Interviewer: We start with an antibody Fv against the CRISPR-associated endoribonuclease Cas2.

Target: MHVIIVYDVAEERVNKVNKFLRSYLHWIQNSVFRGDITQSQLQAIKDGIKGIIEEDYDSVTIYVLPSEKYLKVINIGIEKGTTDMIF

Starting design: VH: QVQLVQSGAEVKKPGSSVKVSCKASGYIDKTNPTNWVRQAPGQGLEYLGIIFAHADHANYNEKFKGRVTITADKSTSTAYMELSSLRSEDTAVYYCAREDDDPGDDLVAMGVWGQGTMVTVSS VL: DVVMTQSPLSLPVTLGQPASISCRSSQSVLNDRGKNLLYWFQQRPGQSPRRLIYQGSNRDSGVPDRFSGSGSGTDFTLKISRVEAEDVGVYYCMQDYELPLTFGQGTKLEIK

This is the structural model for those sequences.
């Protein structure tokens, strides 16, 4: 499956979330990661993030696609590579 | 402060495996990962991988994927690195290095290092 | 993988003189939060590496102020304003922008 992870995490925890996600996924831009993972990896990511964040203050959203081919990327403005976020 | 104490030197035959331990003591943030690095005699530093003990998740340098396994025991604050199918070129000092927080609460790389574990692979 | 290239690889220096070590990365290590994810380590003979500089220019606690780091993006420099005998060893740069973490080849500093 292909996932996009978007987070809004407090400053004192954000670098830990960032480094943890770099071990699974590709860092795209500020607080955005994506990549191909298995179902077991998705569960491990969810558990690992829960170990870092404060659920009352932090937000992590995971968008799940069957594969990368379902992702259309449209870049408007300054080019930052070949990818962009889905919203 | 955090200190890392590694297991003692080992002499191994080609084709065998070695498992090096790295015990953390002092104040420990359980979400800070531990890295493994090696250094062959007279050579530079080479990255093996990283473990996030709280998530039981490791990421490996592709160069060693299939031969290296990094694990952790949270109850003893100990990380392990196991290297299999040993060859003479695996003779090196193996280090663990733990991430720490800077004064501004940023996670920063490899602030605390173990003393190193010499692994000699010879027939 | 991000390739880290150091120069020089061997650096003989007279005591009390300045020393300068260059590190270049194959891609920018400046993140979108304005941090250069570049580190400098010192390894004295027979010892474990010791972090000197984190995030390009920040000196670790207990590191003498004669050590300074500068640069941004792809080009970084470690400077020692006045070399002392205890500075003998090998100096490594390292990037933490992406996994795997990668080191420069090392610069061996010697007193001539």

How does the antibody sit?

Designer: The structures and binding outcomes here are all computed, and none has been measured. Numbering is sequential along each chain, and residues marked heavy or light belong to the antibody.

Heavy Phe52, His54 and His57, in CDR-H2, cover a helical patch around target Phe20, Ser23 and Tyr24. Heavy Leu107, in CDR-H3, lies against target Asn15, Lys16 and Lys19. Salt bridges join heavy Asp29 and Asp101 to target Lys16, heavy Glu99 to target Lys19, and light Asp96 to target Lys19 and Arg22.

Interviewer: What does heavy Ala109 to Gly do to affinity?

Designer: Nothing meaningful; predicted affinity holds steady. This CDR-H3 alanine only grazes target Lys19, and glycine makes no lasting contact, so the methyl group seems to contribute little. The starting design remains the current lead.

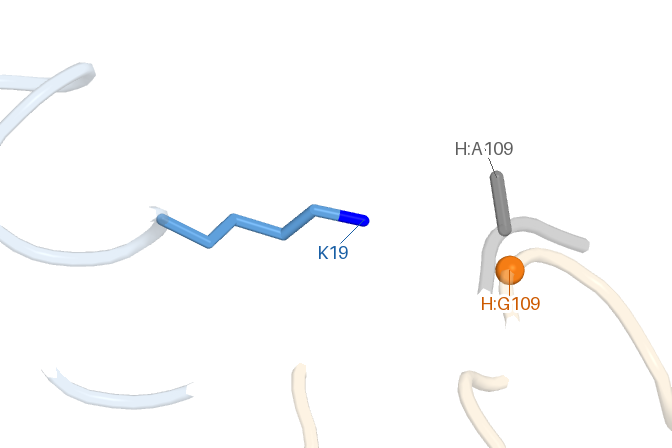
Heavy Ala109 to Gly beside target Lys19, with the old side chain gray, the new one orange and the target blue. Here and below, any dashes link polar atoms that lie close in one sampled model; the text counts only contacts that most of the models share.

Interviewer: Describe how heavy Leu107 to Trp with light Asn31 to Ile compares with the current lead.

Designer: It is predicted to bind more weakly. The leucine fits against target Asn15, Lys16 and Lys19, while light Asn31 has no stable contact. The variant cannot be placed reliably. Tryptophan may be too bulky for the leucine's spot, but either swap could be responsible.

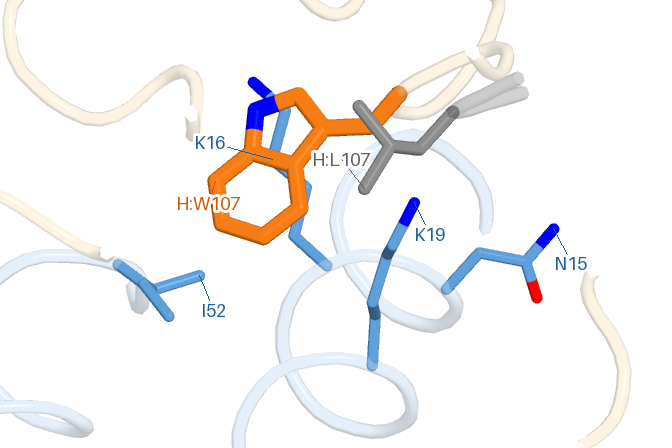
Heavy Leu107 to Trp, with target Asn15, Lys16, Lys19 and Ile52.

Interviewer: Is heavy Asp105 to Gly something I'd regret ordering?

Designer: No, it improves predicted binding and becomes the current lead. The CDR-H3 aspartate brushes target Glu12, putting like charges close together. Glycine only skims target Glu12 and Lys16, and heavy Thr31 loses its hydrogen bond to that lysine. The gain therefore probably comes from relieving repulsion or freeing the loop.

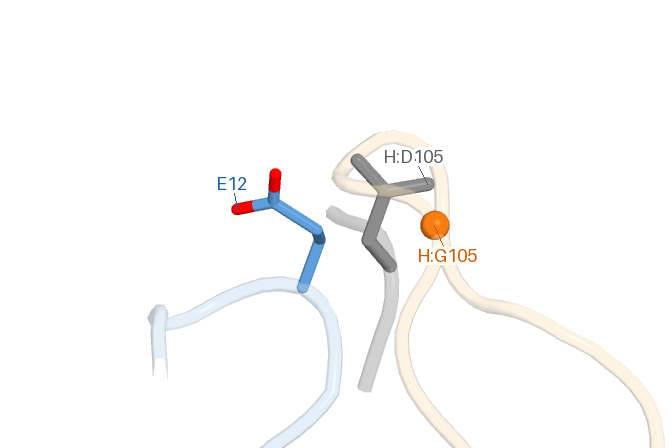
Heavy Asp105 to Gly beside target Glu12.

Interviewer: Would heavy His57 to Met with light Arg33 to Trp make the binder better?

Designer: Probably not; the prediction is far worse. The histidine hydrogen-bonds to target Ser23 and Tyr24, and the CDR-L1 arginine rests on target Val14. No dependable pose emerges for the variant. Methionine is poorly suited to those hydrogen bonds, a plausible cost, though the tryptophan may also interfere.

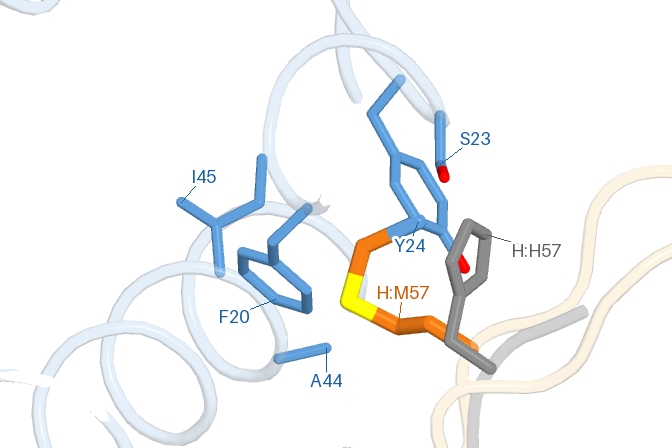
Heavy His57 to Met, with target Phe20, Ser23 and Tyr24.

Interviewer: Is heavy Asp101 to Glu with light Asp96 to Gln predicted to be an improvement?

Designer: No, a step backward, and the antibody sits differently. Heavy Glu101 does not keep the salt bridge to target Lys16. Light Gln96, in CDR-L3, leaves target Lys19 and Arg22 and lies against target Pro66 and Tyr70. Losing its charge may release an anchor, although the longer heavy-chain acid could contribute.

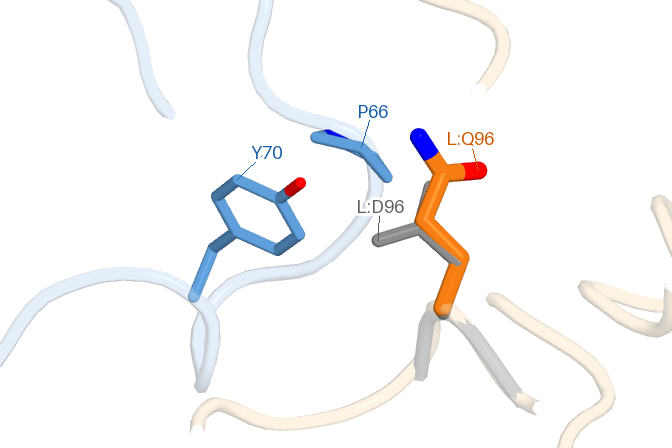
Light Asp96 to Gln near target Pro66 and Tyr70, with the old binder laid onto the new pose.

Interviewer: What happens to binding with heavy His57 to Tyr and heavy Leu107 to Tyr?

Designer: It is predicted to fall sharply. The current lead has the histidine bonded to target Ser23 and Tyr24, and the leucine against target Asn15, Lys16 and Lys19. Larger rings may crowd either site, but the variant's placement is too uncertain to tell.

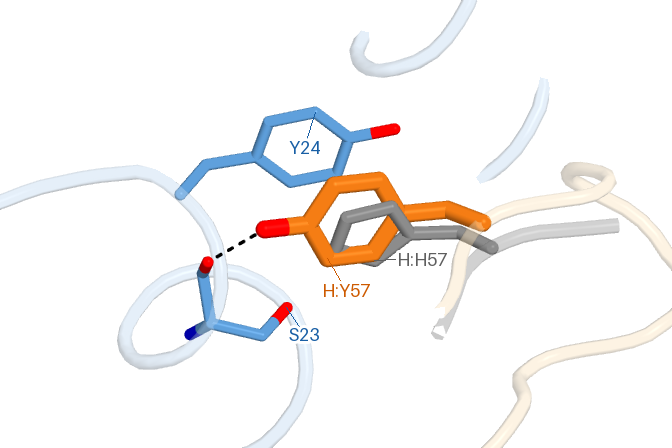
Heavy His57 to Tyr, with target Ser23 and Tyr24.

Interviewer: What do heavy Glu99 to Asp and light Leu37 to Phe do to affinity?

Designer: They raise predicted affinity, and both join the current lead. The shorter CDR-H3 acid keeps its salt bridge to target Lys19. In CDR-L1, phenylalanine reaches target Arg22, where leucine has no steady contact. Meanwhile, heavy Asn32 loses its hydrogen bond to target Lys16, and light Asp32 comes off target Trp27. New packing or a less flexible salt bridge could outweigh those losses; this step cannot separate them.

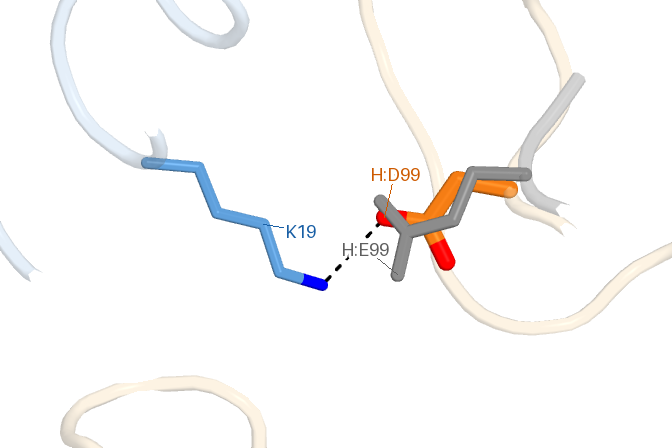
Heavy Glu99 to Asp beside target Lys19.

Interviewer: Describe how heavy Gly104 to Thr with light Tyr97 to Arg binds.

Designer: About as well as the current lead, by prediction, so neither is kept. Heavy position 104 just grazes target Glu12 either way. Like tyrosine, light Arg97 leans on target Trp27 and hydrogen-bonds through its backbone to target Arg22. A backbone bond needs no particular side chain, which may explain the tolerance.

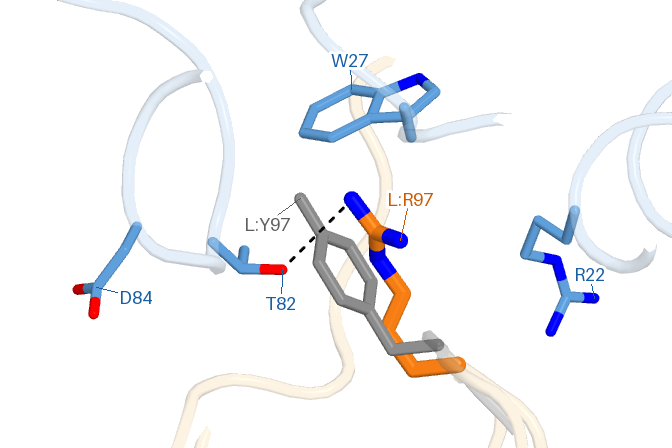
Light Tyr97 to Arg, with target Arg22, Trp27, Thr82 and Asp84.

Interviewer: Would I regret ordering heavy Asp99 to Gly with light Asp96 to Tyr?

Designer: Probably; modelled binding gets much worse. Both aspartates pair with target Lys19, and the light one also with target Arg22. The variant finds no convincing pose, plausibly because these neighbouring positive charges lose their partners together.

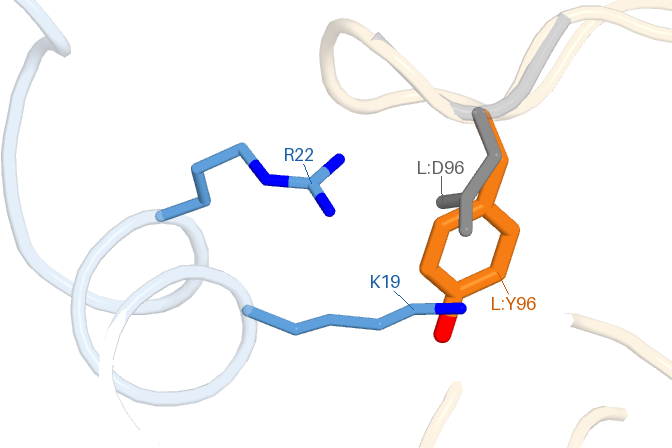
Light Asp96 to Tyr near target Lys19 and Arg22, with the variant laid onto the earlier design's pose.

Interviewer: Would heavy Asn32 to Glu with heavy Gly105 to Glu make it better?

Designer: Probably not; it looks worse in the prediction. Heavy position 32 still only brushes target Lys16, so the added charge earns no salt bridge. Heavy Glu105 has no stable contact, where glycine skims target Glu12 and Lys16. An acid here may restore the repulsion suspected with aspartate, though the paired swap leaves that unproven.

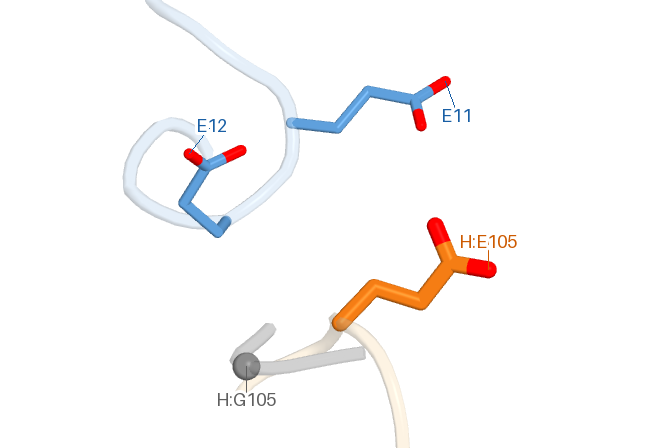
Heavy Gly105 to Glu, with target Glu11 and Glu12.

Interviewer: Is light Gln27 to Tyr with light Tyr97 to Leu predicted to improve on the current lead?

Designer: No, it is roughly equal, and the lead stands. Light Tyr27 turns a glancing contact into packing against target Thr82 and Thr83, with a hydrogen bond to the Thr82 backbone. Light Leu97 keeps the backbone bond to target Arg22 but gives up target Trp27. Gain and loss may cancel, or neither may matter much.

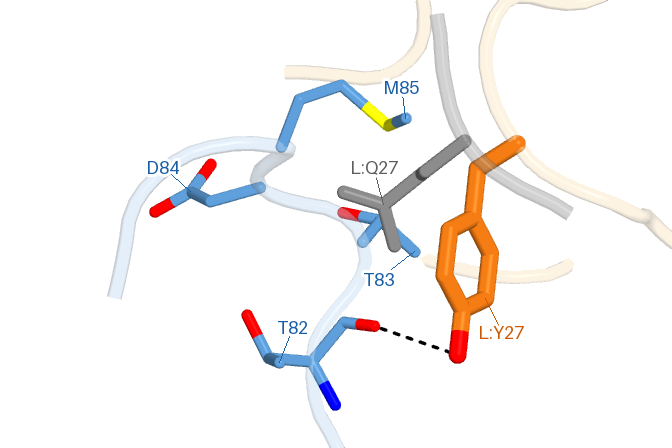
Light Gln27 to Tyr, with target Thr82, Thr83, Asp84 and Met85.

Interviewer: What happens to binding with heavy His54 to Phe and heavy Asp106 to Asn?

Designer: It is expected to go down. Phenylalanine preserves the packing against target Phe20, Gly48 and Ile52, but cannot make histidine's hydrogen bond to the Gly48 backbone. Heavy Asn106 loses the aspartate's hydrogen bonding to target Asn15 and only skirts that area. Either polar loss could explain the decline.

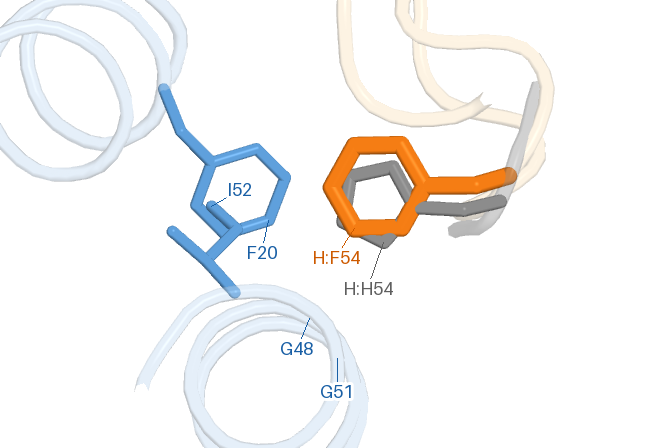
Heavy His54 to Phe, with target Phe20, Gly48, Gly51 and Ile52.

Interviewer: What do heavy Asp29 to Gly and light Leu99 to Asp do to affinity?

Designer: They raise it in the prediction, and both are carried forward. Heavy Gly29, in CDR-H1, gives up the salt bridge to target Lys16. In CDR-L3, leucine rests against target Arg22 and Ser23, whereas aspartate stays against the arginine and adds a salt bridge. The trade may pay because heavy Asp101 still serves target Lys16, but neither swap is tested alone.

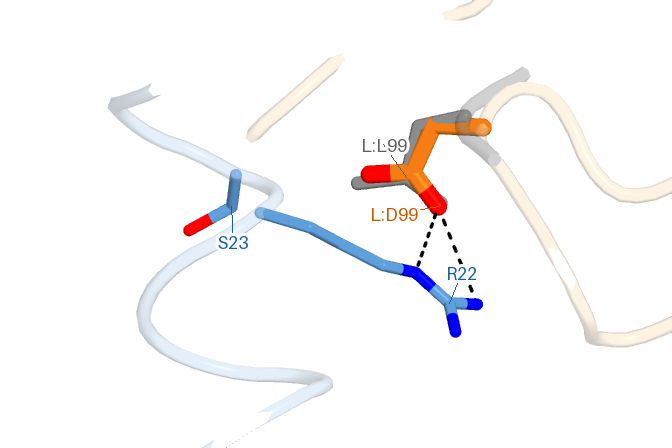
Light Leu99 to Asp, with target Arg22 and Ser23.

Interviewer: Describe how heavy Asp106 to Thr with light Glu98 to Gln compares.

Designer: It is modelled to bind much as the current lead does, so neither is adopted. Threonine stays against target Asn15 but loses the hydrogen bonds to the backbone of target Glu12 and Asn15. Heavy Thr31 and Asn32 regain hydrogen bonds to target Lys16, perhaps compensating. Light position 98 remains at the fringe, near target Arg22.

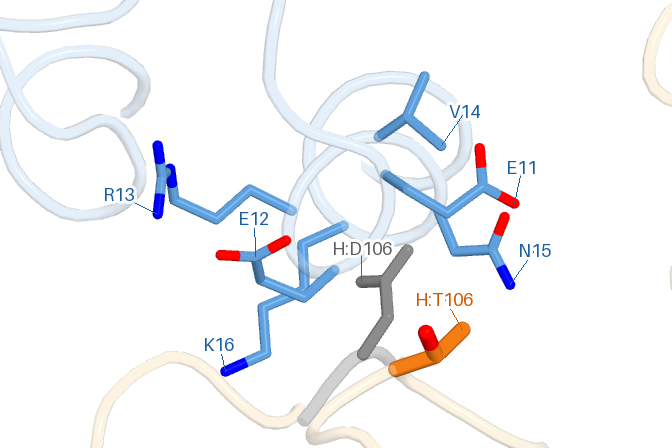
Heavy Asp106 to Thr, with target Glu11 through Lys16.

Interviewer: Is heavy Phe52 to Arg with light Asp32 to Ala an order I'd regret?

Designer: Probably; predicted binding is far worse. The phenylalanine lies across target Lys19, Phe20 and Ser23, while the aspartate hydrogen-bonds to the backbone of target Asn30 and pairs with target Lys80. The variant has no trustworthy pose. Arginine would bring positive charge to an already positive helix, and alanine would remove the polar contacts, so both are suspects.

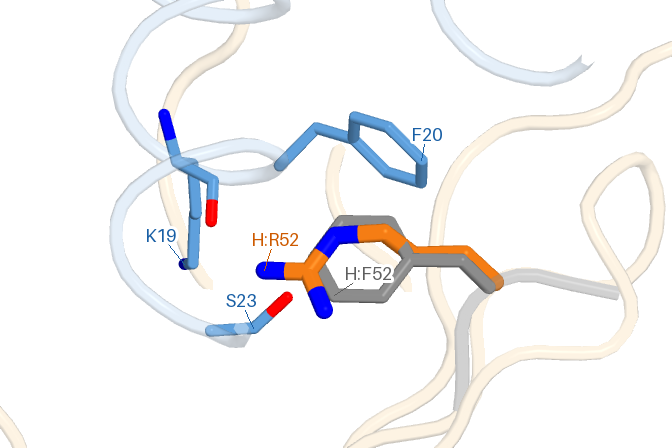
Heavy Phe52 to Arg near target Lys19, Phe20 and Ser23, with the variant laid onto the earlier design's pose.

Interviewer: Would heavy Asp106 to Gln with light Asp96 to Tyr make the binder better?

Designer: Probably not; it is predicted to be much worse, with no clear placement. The heavy aspartate contacts target Glu11, Glu12 and Asn15, and the light one pairs with target Lys19 and Arg22. Since heavy position 106 can accept threonine, the light swap seems the likelier cause, although glutamine may behave differently.

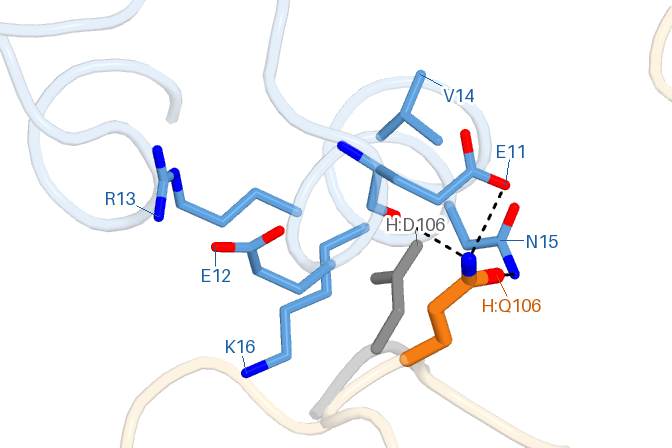
Heavy Asp106 to Gln, with target Glu11 through Lys16.

Interviewer: Is heavy Ile50 to Glu with heavy Phe52 to Thr predicted to be an improvement?

Designer: No, a large step backward. The isoleucine only grazes target Lys19, and without a reliable pose there is no telling whether glutamate could pair with it. Threonine is probably too small to replace the ring across target Lys19, Phe20 and Ser23. Both variants lacking heavy Phe52 fare badly, though each carries another swap.

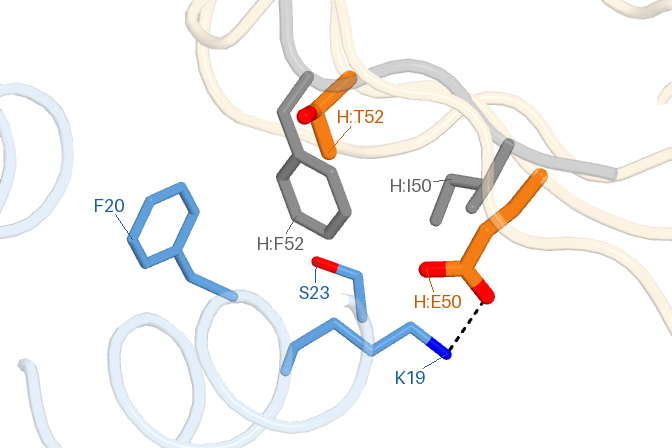
Heavy Phe52 to Thr and heavy Ile50 to Glu, with target Lys19, Phe20 and Ser23.

Interviewer: What happens to binding with light Asp96 to Trp?

Designer: It is predicted to drop steeply. Tryptophan lies against target Asn15 and Lys19 and keeps the backbone bond to target Arg22, but the aspartate's salt bridges disappear. Target Lys19 also switches partners, from heavy Asp99 to light Asp99. This swap isolates the position and suggests that bulky packing cannot replace a small acid here.

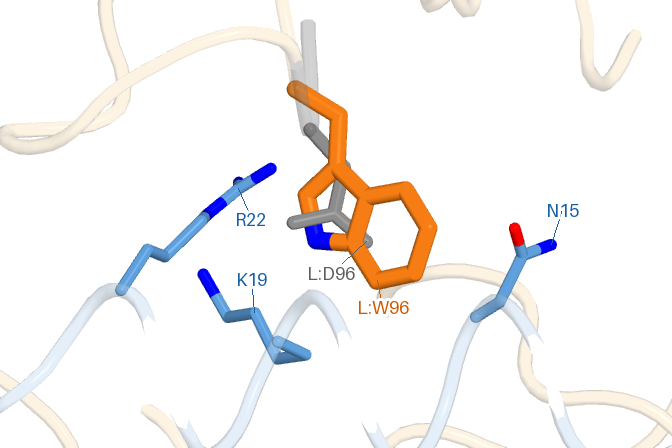
Light Asp96 to Trp, with target Asn15, Lys19 and Arg22.

Interviewer: Which design comes out best overall?

Designer: The one carrying heavy Asp29 to Gly, Glu99 to Asp and Asp105 to Gly, with light Leu37 to Phe and Leu99 to Asp. It is predicted to bind far better than the start, with moderate confidence in the modelled interface.

Final design: VH: QVQLVQSGAEVKKPGSSVKVSCKASGYIGKTNPTNWVRQAPGQGLEYLGIIFAHADHANYNEKFKGRVTITADKSTSTAYMELSSLRSEDTAVYYCARDDDDPGGDLVAMGVWGQGTMVTVSS VL: DVVMTQSPLSLPVTLGQPASISCRSSQSVLNDRGKNFLYWFQQRPGQSPRRLIYQGSNRDSGVPDRFSGSGSGTDFTLKISRVEAEDVGVYYCMQDYEDPLTFGQGTKLEIK

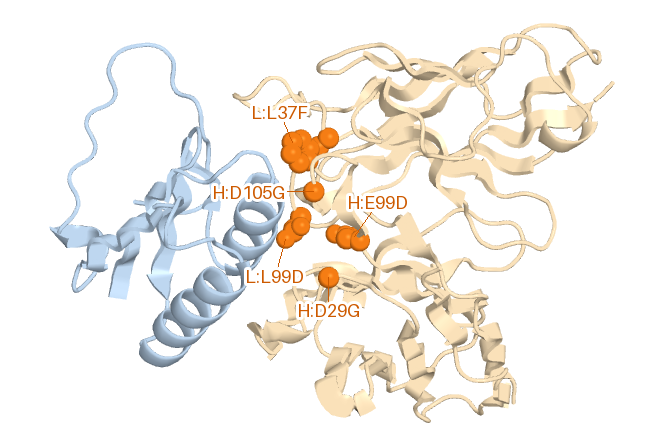
The whole final complex, with the target pale blue, the binder pale orange and side chains that differ from the start as orange spheres.

Interviewer: What does this target want from a binder?

Designer: The predictions favor short acids facing its positive helix: light Asp96 at target Lys19 and Arg22, heavy Asp99 at target Lys19, light Asp99 at target Arg22, and heavy Asp101 at target Lys16. The evidence is clearest for light Asp96.

Around them, they favor aromatic packing from heavy Phe52, a modest hydrophobic side chain like heavy Leu107, and hydrogen-bonding histidines at heavy positions 54 and 57. Light Phe37 also fits, ending up against target Asn15. These preferences rest on paired swaps and are less certain. Light position 97, which bonds through its backbone, tolerates variety.

They argue against larger rings at heavy positions 57 and 107, replacing heavy Phe52, and removing the charge from light Asp96. Negative charge also has to be well placed: at heavy position 105, beside target Glu12, they favor glycine over an acid.